Mutations in an antibody Fv designed against a Saccostrea cucullata jmjC protein

The starting design was a 227-residue antibody Fv, modelled against jmjC domain-containing protein 8-like from Saccostrea cucullata, where it sat mostly on loops. All structures and binding effects described here were inferred by computation, and none was measured.

Target, possibly a single domain of the protein: MTLHYKFQDGVDDSIFFLGASSSGVSFHKHADAWNRVIYGQKRWFLFPSTHTPPGGVYPGFTQMEWYDRIYPSLSGEDLPMECVQEAGEILYLPEGTYHGTINLGDTVAIGIQKKEASIETEKLFYK

Starting design, numbered sequentially along each chain: VH: QVQLQQSGAELMKPGASVKISCKATGYDFDYQFIEWVKQRPGHGLEWIGEIDPDDGYAHYNEKFKGKATFTADKSSNTAYMQLSSLTSEDSAVYYCARPDDPDNEAMTYWGQGTSVTVSS VL: DIKMTQSPSSMYASLGERVTITCKASQDLFDLVNWFQQKPGKSPKTLIYRAEKLADGVPSRFSGSGSGQDYSLTISSLEYEDMGIYYCLQEFKPPRTFGSGTKLEIK

Co-folded model of the target and the binder:
Amino acid sequence: MTLHYKFQDGVDDSIFFLGASSSGVSFHKHADAWNRVIYGQKRWFLFPSTHTPPGGVYPGFTQMEWYDRIYPSLSGEDLPMECVQEAGEILYLPEGTYHGTINLGDTVAIGIQKKEASIETEKLFYK
Amino acid sequence: QVQLQQSGAELMKPGASVKISCKATGYDFDYQFIEWVKQRPGHGLEWIGEIDPDDGYAHYNEKFKGKATFTADKSSNTAYMQLSSLTSEDSAVYYCARPDDPDNEAMTYWGQGTSVTVSS
Amino acid sequence: DIKMTQSPSSMYASLGERVTITCKASQDLFDLVNWFQQKPGKSPKTLIYRAEKLADGVPSRFSGSGSGQDYSLTISSLEYEDMGIYYCLQEFKPPRTFGSGTKLEIK
């Protein structure tokens, strides 16, 4: 089973992730992205772009701190969507999706984040 | 040093619109929300809403939907708030502010305020 | 919306006195509370963030405490420059909501 994937279109950033168990990335959002776990597992917490994660964007918590202190008390519409990404799986993140992660065990992943081909780039080429 | 510089005071007639600017310096404009706050004399502080300058997405306090509109210009590091259909209740000092940095080394920073006066 | 009930609305205190201002939230805020000071004609200034952390350049006589729904700002020994209006703000979720303010006067 092959664990590699590449966007063939647009300007993309390739990002290598290596994290110990319980490490992760705090809630944030960006352009379209793909994430493939090569080894280990990654737990995802997701919110739509219209729903700021409660306590997740602007208190300076790590994702594990948020999970320990805030997550157990969330209910109803404040609940994130969640999944556990297994090795070999690819997760697609639409632009603007709030997301944060926690590694389950030592985890290796590769992400591809689509960069906008900018109108400014086209203007520079048309002198 | 983080600074938020707002446009000057405005004297407006009822029914008009006004656009307040907030120019940011001393940090990466794209990485922080810009908050907008209203202060009327004797009424304390009210949160109007916020804008993410990276993608232009805005969250409004329901009370101000239809009254306030946020935009941001990444090329000039400037956020804008437009107030429409002005009434005397819109007479206030309006602040832009930057929330605390998630890395907790930064403090919330406030612009100097913009006074809007609506009179017949 | 999260309601922030701030008290007292105003108070008089003597120099050197210990002053405490409280905010009660309508739900748990997980310490995501800031305290601001506003002097006449000035923009608000952050004193305390995350309920208890002292902002840079703020005198050590200011402190924050509390958890859950109940938070306090304390001035251990009131000084003349401490006159002004004090606000709490919840930062747990939108809409971000302020307390109604506490006007602190000396004498």
């Amino acid at each position: 089973m092959t664990l590699h994937y590449k966007f063939q279109d647009g300007v993309d950033d390739s990002i290598f992730f290596l994290g110990a168990s319980s490490s992760g990335v705090s809630f944030h959002k960006h352009a379209d992205a793909w994430n493939r776990v090569i080894y280990g597992q990654k737990r995802w917490f997701l919110f739509p772009s219209t729903h700021t994660p409660p306590g997740g964007v602007y208190p300076g918590f790590t994702q594990m701190e948020w999970y320990d202190r805030i997550y157990p008390s969330l209910s109803g519409e404040d609940l994130p969507m969640e999944c556990v990404q297994e090795a070999g799986e690819i997760l697609y993140l639409p632009e603007g999706t709030y997301h944060g992660t926690i590694n389950l065990g030592d985890t290796v992943a590769i992400g591809i984040q689509k960069k906008e081909a900018s109108i400014e780039t086209e203007k520079l080429f048309y002198k | 040093q983080v600074q938020l510089q707002q446009s000057g005071a405005e004297l407006m007639k009822p029914g008009a619109s006004v656009k307040i600017s907030c120019k940011a310096t001393g940090y990466d404009f794209d990485y922080q929300f810009i908050e907008w706050v209203k202060q009327r004399p004797g009424h304390g502080l009210e949160w109007i809403g916020e804008i993410d300058p990276d993608d232009g997405y805005a969250h409004y306090n329901e009370k101000f939907k239809g009254k306030a509109t946020f935009t941001a210009d990444k090329s000039s590091n400037t956020a804008y708030m437009q107030l429409s259909s002005l009434t005397s209740e819109d007479s206030a000092v309006y602040y832009c502010a930057r929330p605390d940095d998630p890395d907790n080394e930064a403090m919330t920073y406030w612009g100097q305020g913009t006074s809007v006066t609506v009179s017949s | 919306d999260i309601k922030m009930t701030q008290s007292p609305s105003s108070m008089y205190a003597s120099l050197g006195e210990r002053v405490t201002i409280t905010c009660k939230a309508s739900q748990d805020l997980f310490d995501l509370v800031n305290w601001f000071q506003q002097k006449p004609g000035k923009s608000p200034k952050t004193l305390i963030y995350r309920a208890e952390k002292l902002a840079d350049g703020v005198p050590s006589r200011f402190s924050g405490s509390g958890s859950g729904q109940d938070y306090s700002l304390t001035i251990s020994s009131l000084e003349y420059e401490d006159m002004g209006i004090y606000y709490c703000l919840q930062e747990f979720k939108p809409p971000r909501t302020f307390g109604s303010g506490t006007k602190l006067e000396i004498k």

Heavy Asp52 and Asp55 formed salt bridges with target Lys29. Heavy Tyr57 lay against target Ser49 and Thr50, heavy His59 hydrogen-bonded to target Thr52, and heavy Phe33 and Pro99 met target Tyr58. Heavy Pro102 shared a backbone hydrogen bond with target Gly60. Light Phe30, Leu32 and Phe92 covered a largely nonpolar patch including target Pro54, Gly55, Phe61 and Ile70, while light Asp31 and Lys93 paired with target Arg69 and Asp78, respectively.

1. For the light F92G and R96F mutant, predicted affinity declined sharply from the start. Light Phe92 had rested on target Pro54, Gly55 and Ile70, with a backbone hydrogen bond to Gly55, whereas light Arg96 had only grazed target Tyr58. The mutant could not be placed reliably. Glycine removes the ring and loosens the backbone, a plausible cause, although the two mutations were not separated.

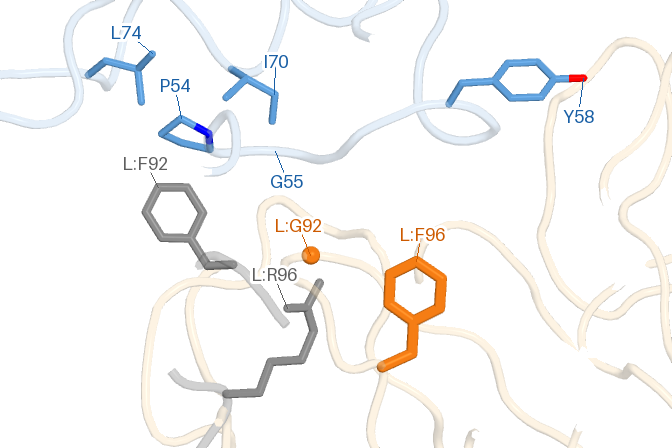
Light F92G and R96F near target Pro54, Gly55, Tyr58 and Ile70, with old side chains in gray, new ones in orange and target residues in blue. Here and below, any dashes link polar atoms that lie close in one sampled model; the text follows the consensus of the predictions, so the two can differ.

2. Modelling suggested that, upon heavy D55E and light F92M, the binder lost much of its affinity. No dependable binding orientation emerged. Glutamate keeps the charge that heavy Asp55 had offered target Lys29 but reaches farther, and methionine is hydrophobic but lacks the flat face of light Phe92. Shape may therefore have mattered at one or both sites.

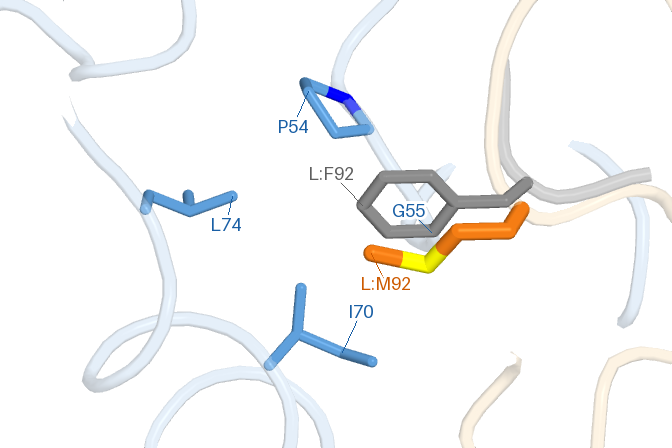
Light F92M beside target Pro54, Gly55, Ile70 and Leu74.

3. Once heavy F33Y, Y57Q and D101E and light D31E were made, the predicted interaction was strengthened, and this became the running best. In a shifted pose, heavy Tyr33 traded its predecessor's contacts with target Tyr58 for a hydrogen bond to target Tyr98, plausibly through the added hydroxyl. Heavy Gln57 stayed against target Ser49 but left Thr50, light Glu31 kept the bridge to target Arg69, and heavy position 101 had no stable contact either way. Heavy His59 moved its hydrogen bond from target Thr52 to the Ser49 backbone, and light Arg50 no longer sat near the like-charged target Arg69. Any of these changes could have contributed.

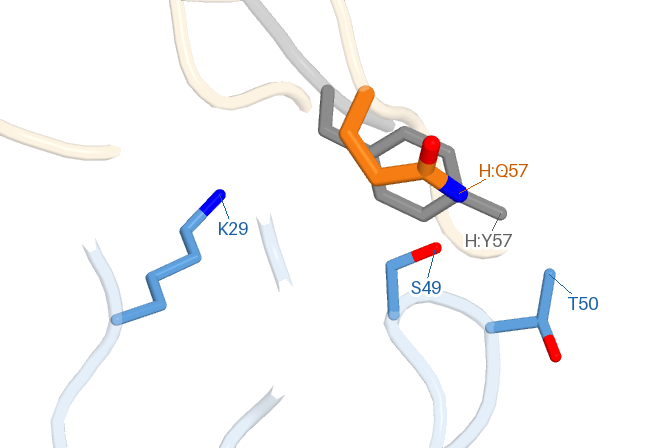
Heavy Y57Q with target Lys29, Ser49 and Thr50.

4. Combining heavy Y33W and D54G with light F92W and P94V seemed to hurt predicted binding badly. Heavy Tyr33 had bonded to target Tyr98, light Phe92 had covered the nonpolar patch, and light Pro94 had touched target Thr52; heavy Asp54 had no lasting partner. Two bulky tryptophans may have crowded the interface, but the modelled complex was too uncertain to tell.

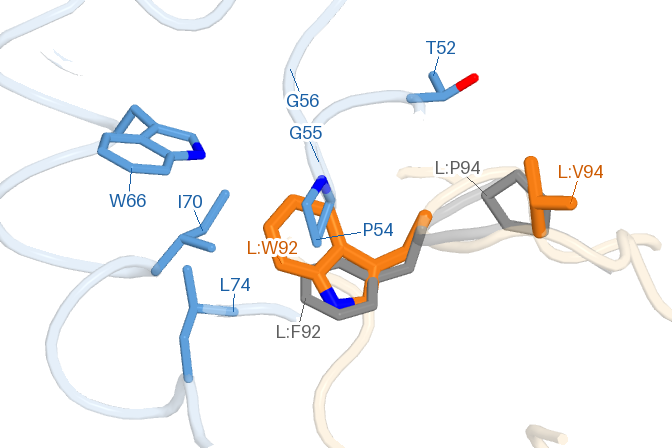
Light F92W and P94V, laid onto the earlier design's pose, near target Thr52, Pro54, Gly55 and Ile70.

5. With heavy P102E and light P94N introduced, computed affinity rose, and both were carried forward. Heavy Pro102 had no stable contact by this stage, and neither did its replacement. Light Asn94 only brushed target Thr52, where proline had packed. Elsewhere, heavy Tyr31 gained contact with target Lys123. Removing two prolines may have let the loops settle differently, but contacts at the mutated sites did not explain the gain.

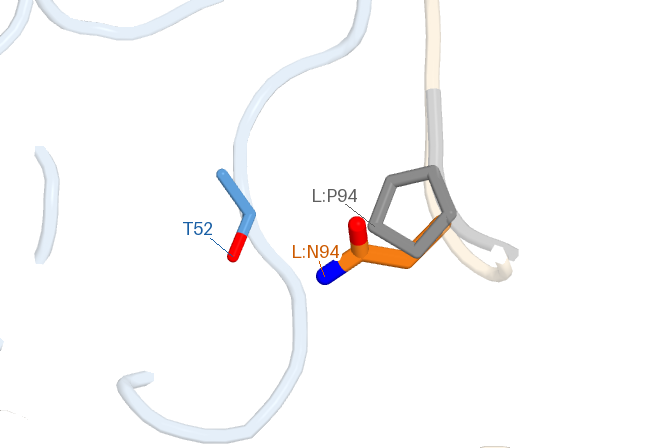
Light P94N next to target Thr52.

6. Following heavy Y31D and light F30W, the binder was predicted to bind less tightly than the running best. Heavy Asp31 lost the tyrosine's packing against target Lys123 and formed no salt bridge in exchange. Light Trp30 kept target Arg69 and Ile70 but lost Phe61, which the phenylalanine had reached in the running best. Neither an opposite charge nor a larger ring guaranteed more contact.

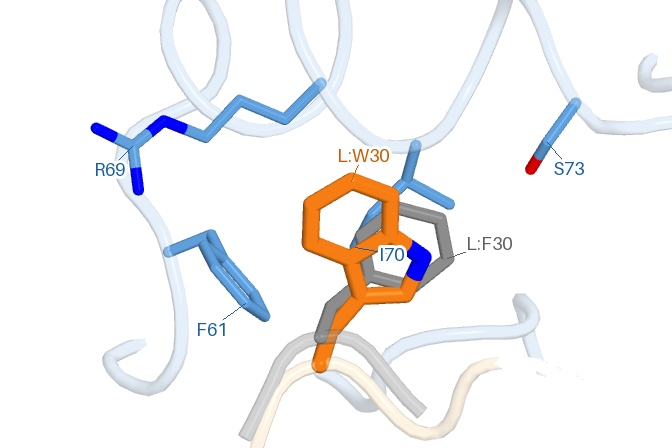
Light F30W among target Phe61, Arg69, Ile70 and Ser73.

7. For the mutant with heavy H59N, N104L and E105K and light E31Y, predicted affinity declined steeply, and no trustworthy pose remained. In the running best, heavy His59 had touched target Thr50 and hydrogen-bonded to both the Ser49 backbone and, once again, Thr52. Light Glu31 had paired with target Arg69. Heavy Asn104 had only skimmed target Pro59 and heavy Glu105 had no regular partner, so losing the histidine and the salt bridge seemed the likelier causes.

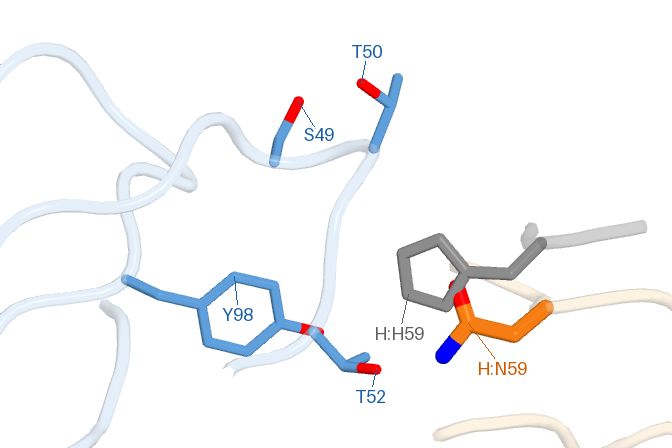
Heavy H59N with target Ser49, Thr50, Thr52 and Tyr98.

8. Modelling suggested that, upon heavy D52G and light N94G, the binder lost a great deal of affinity. The pose moved, and neither glycine held on to the target. The salt bridge from heavy Asp52 to target Lys29 was probably a greater loss than the faint touch of light Asn94 on target Thr52, though extra flexibility in either loop could also have been costly.

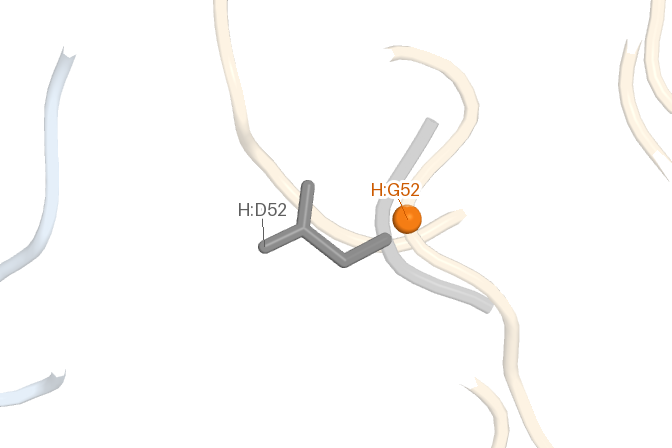
Heavy D52G, with the old binder laid onto the new pose and no target residue near enough to draw.

9. Once light E31D and K93S were made, the modelled interaction was severely undermined. Light Asp31 still bridged to target Arg69, but light Ser93 lost both the lysine's salt bridge to target Asp78 and its packing against Pro54. The binder shifted, separating heavy Tyr31 from target Lys123, and new contacts with target Tyr58 and Pro59 did not compensate. This pointed to a need for length and positive charge at light position 93.

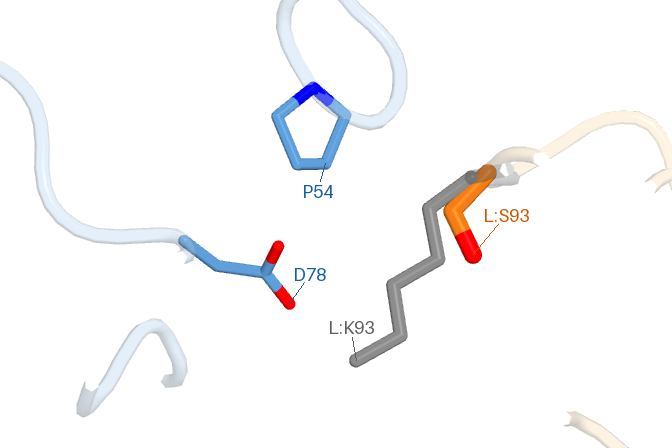
Light K93S beside target Pro54 and Asp78.

10. The heavy D28I and N104L mutations seemed to do little to predicted binding, and neither was kept. Heavy position 28 made no persistent contact before or after, while heavy Leu104 exchanged a marginal contact with target Pro59 for equally marginal ones with Tyr58 and Tyr126. Heavy Asp54 also came near the like-charged target Glu116. The result suggested that N104L alone was unlikely to explain mutant 7.

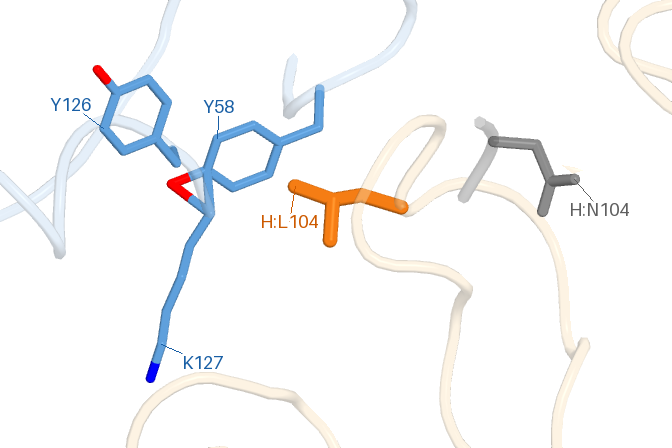
Heavy N104L near target Tyr58, Tyr126 and Lys127, with the old binder laid onto the new pose.

11. With heavy Y33R and D52P introduced, computed affinity fell. Heavy Arg33 gave up the hydrogen bond to target Tyr98 and merely grazed Tyr58. Heavy Pro52 leaned on target Lys29 but could not pair with its charge. As the binder moved, it picked up packing on target Leu124 and Ser73, and heavy Gln57 lost its packing on target Ser49. The new contacts apparently did not replace the polar ones.

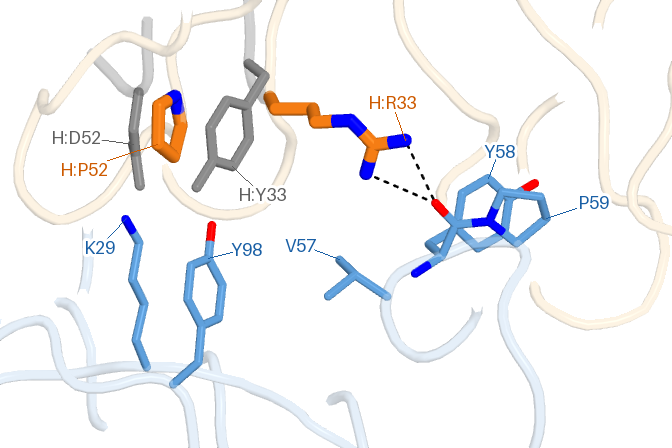
Heavy Y33R and D52P with target Lys29, Tyr58 and Tyr98.

12. Following heavy Y33G and Q57Y, the binder was expected to bind less tightly. Heavy Tyr33 and Gln57 had both hydrogen-bonded to target Tyr98, and the glutamine also to the target Ser49 backbone. In the altered pose, heavy Gly33 scarcely reached target Tyr58, heavy Tyr57 only brushed target Lys29 and Gly96, and heavy Tyr31 left target Lys123. Dismantling that hydrogen-bond network probably accounted for the decline.

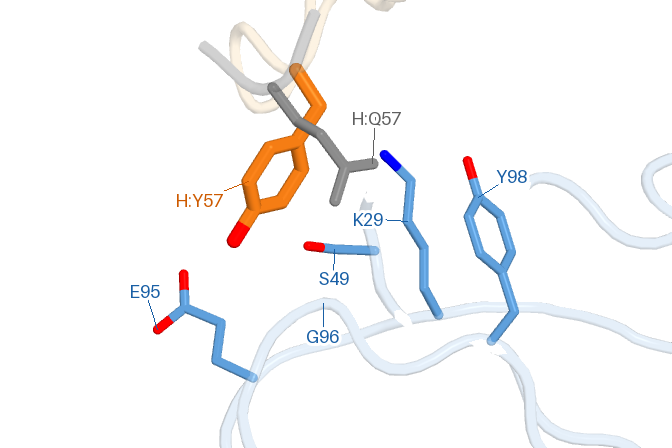
Heavy Q57Y among target Lys29, Ser49, Gly96 and Tyr98.

13. For the heavy D54N and light R96Y mutant, predicted affinity improved, making it the running best. Neither position held a stable target contact before or after, so direct contacts offered no explanation. Removing two charges may have altered local electrostatics or loop support. Since a ring was accepted at light position 96 here, F92G looked the likelier culprit in mutant 1.

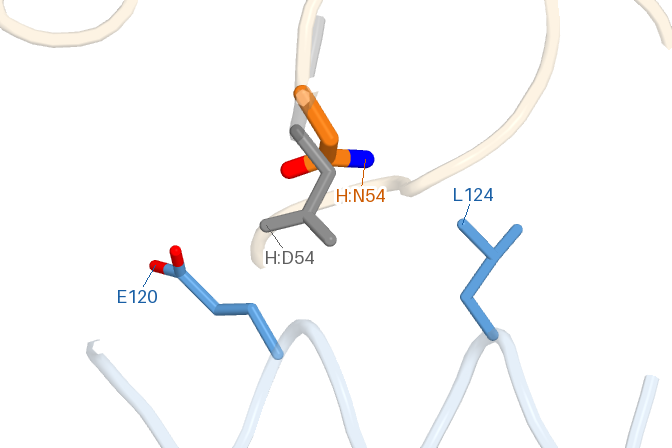
Heavy D54N with target Glu120 and Leu124.

14. Modelling suggested that, upon light F30Q and R50Y, the binder lost affinity. Light Tyr50 packed against target Pro59 and Phe61 and hydrogen-bonded to Arg69, where arginine had made only glancing contacts. Light Gln30 kept target Ile70 but exchanged Arg69 for Ser73. The pose shifted, adding packing on target Leu74 and Asp78, while light Leu32 lost target Gly55 and heavy Asn104 lost the hold it had by then on target Tyr58 and Pro59. Local gains seemed to be outweighed by losses elsewhere.

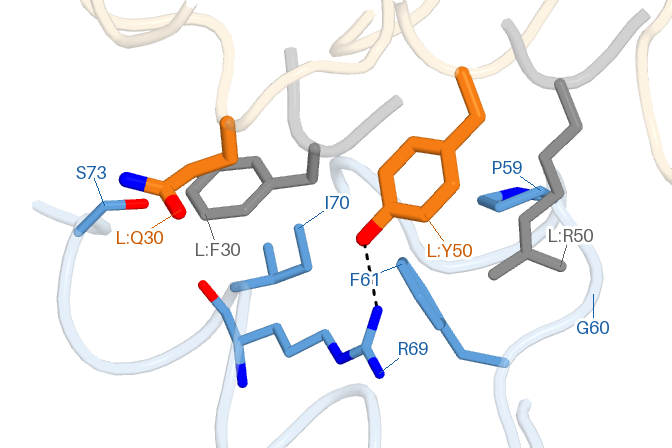
Light F30Q and R50Y near target Pro59, Phe61, Arg69, Ile70 and Ser73.

15. Once heavy F29M and N104H were made, the predicted interaction was roughly preserved, and the running best stayed unchanged. Heavy position 29 had no lasting target contact in either form. In a shifted pose, heavy His104 lost the asparagine's hydrogen bond to the target Tyr58 backbone and only skimmed Pro59. Those contacts thus appeared dispensable, and probably did not explain mutant 14 by themselves.

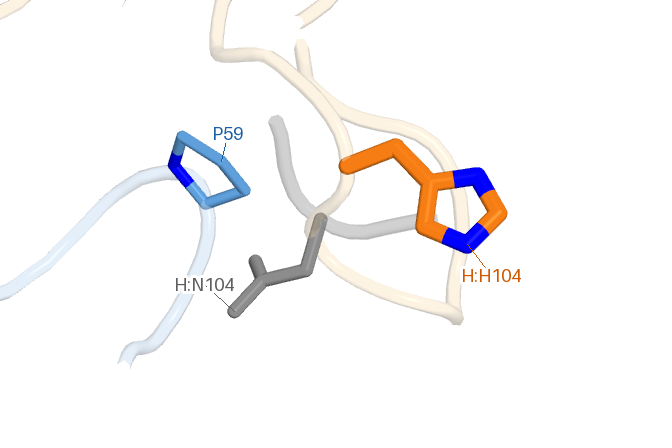
Heavy N104H beside target Pro59, with the old binder laid onto the new pose.

The best design overall was mutant 13, predicted to bind far better than the start. It carried heavy F33Y, D54N, Y57Q, D101E and P102E, with light D31E, P94N and R96Y.

Its sequence: VH: QVQLQQSGAELMKPGASVKISCKATGYDFDYQYIEWVKQRPGHGLEWIGEIDPNDGQAHYNEKFKGKATFTADKSSNTAYMQLSSLTSEDSAVYYCARPDEEDNEAMTYWGQGTSVTVSS VL: DIKMTQSPSSMYASLGERVTITCKASQDLFELVNWFQQKPGKSPKTLIYRAEKLADGVPSRFSGSGSGQDYSLTISSLEYEDMGIYYCLQEFKNPYTFGSGTKLEIK

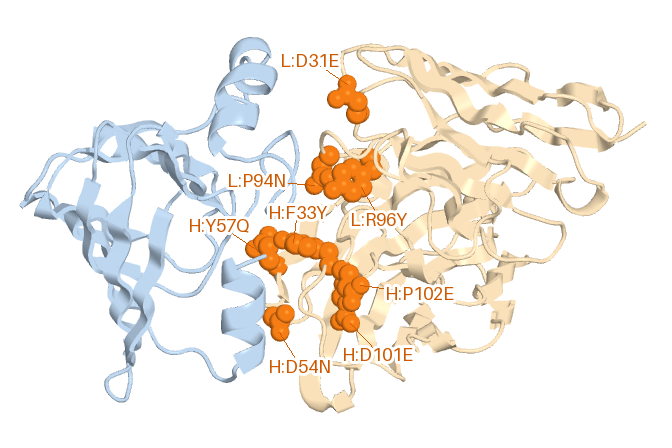
The whole final complex, with the target in pale blue, the binder in pale orange and side chains that differ from the start as orange spheres.

Its confidently modelled interface suggested what this target wants, although mutations always came in groups and individual roles remained inferences. On the heavy chain, the predictions favored aspartates at 52 and 55 for target Lys29, and the hydrogen-bonding side chains of Tyr33, Gln57 and His59 for the surface around target Ser49, Thr52 and Tyr98. Heavy Tyr31 supplied a ring against target Lys123 and Leu124, plus a hydrogen bond to the Glu120 backbone.

On the light chain, they favored hydrophobic Phe30, Leu32 and Phe92 over target Pro54, Gly55, Phe61 and Ile70, flanked by an acid at light 31 for target Arg69 and a lysine at light 93 for target Asp78. Heavy positions 28, 29 and 104 tolerated the substitutions in mutants 10 and 15. The predictions argued against replacing light Phe92, breaking the salt bridges, or putting glycine or tryptophan in place of the contacting aromatic residues.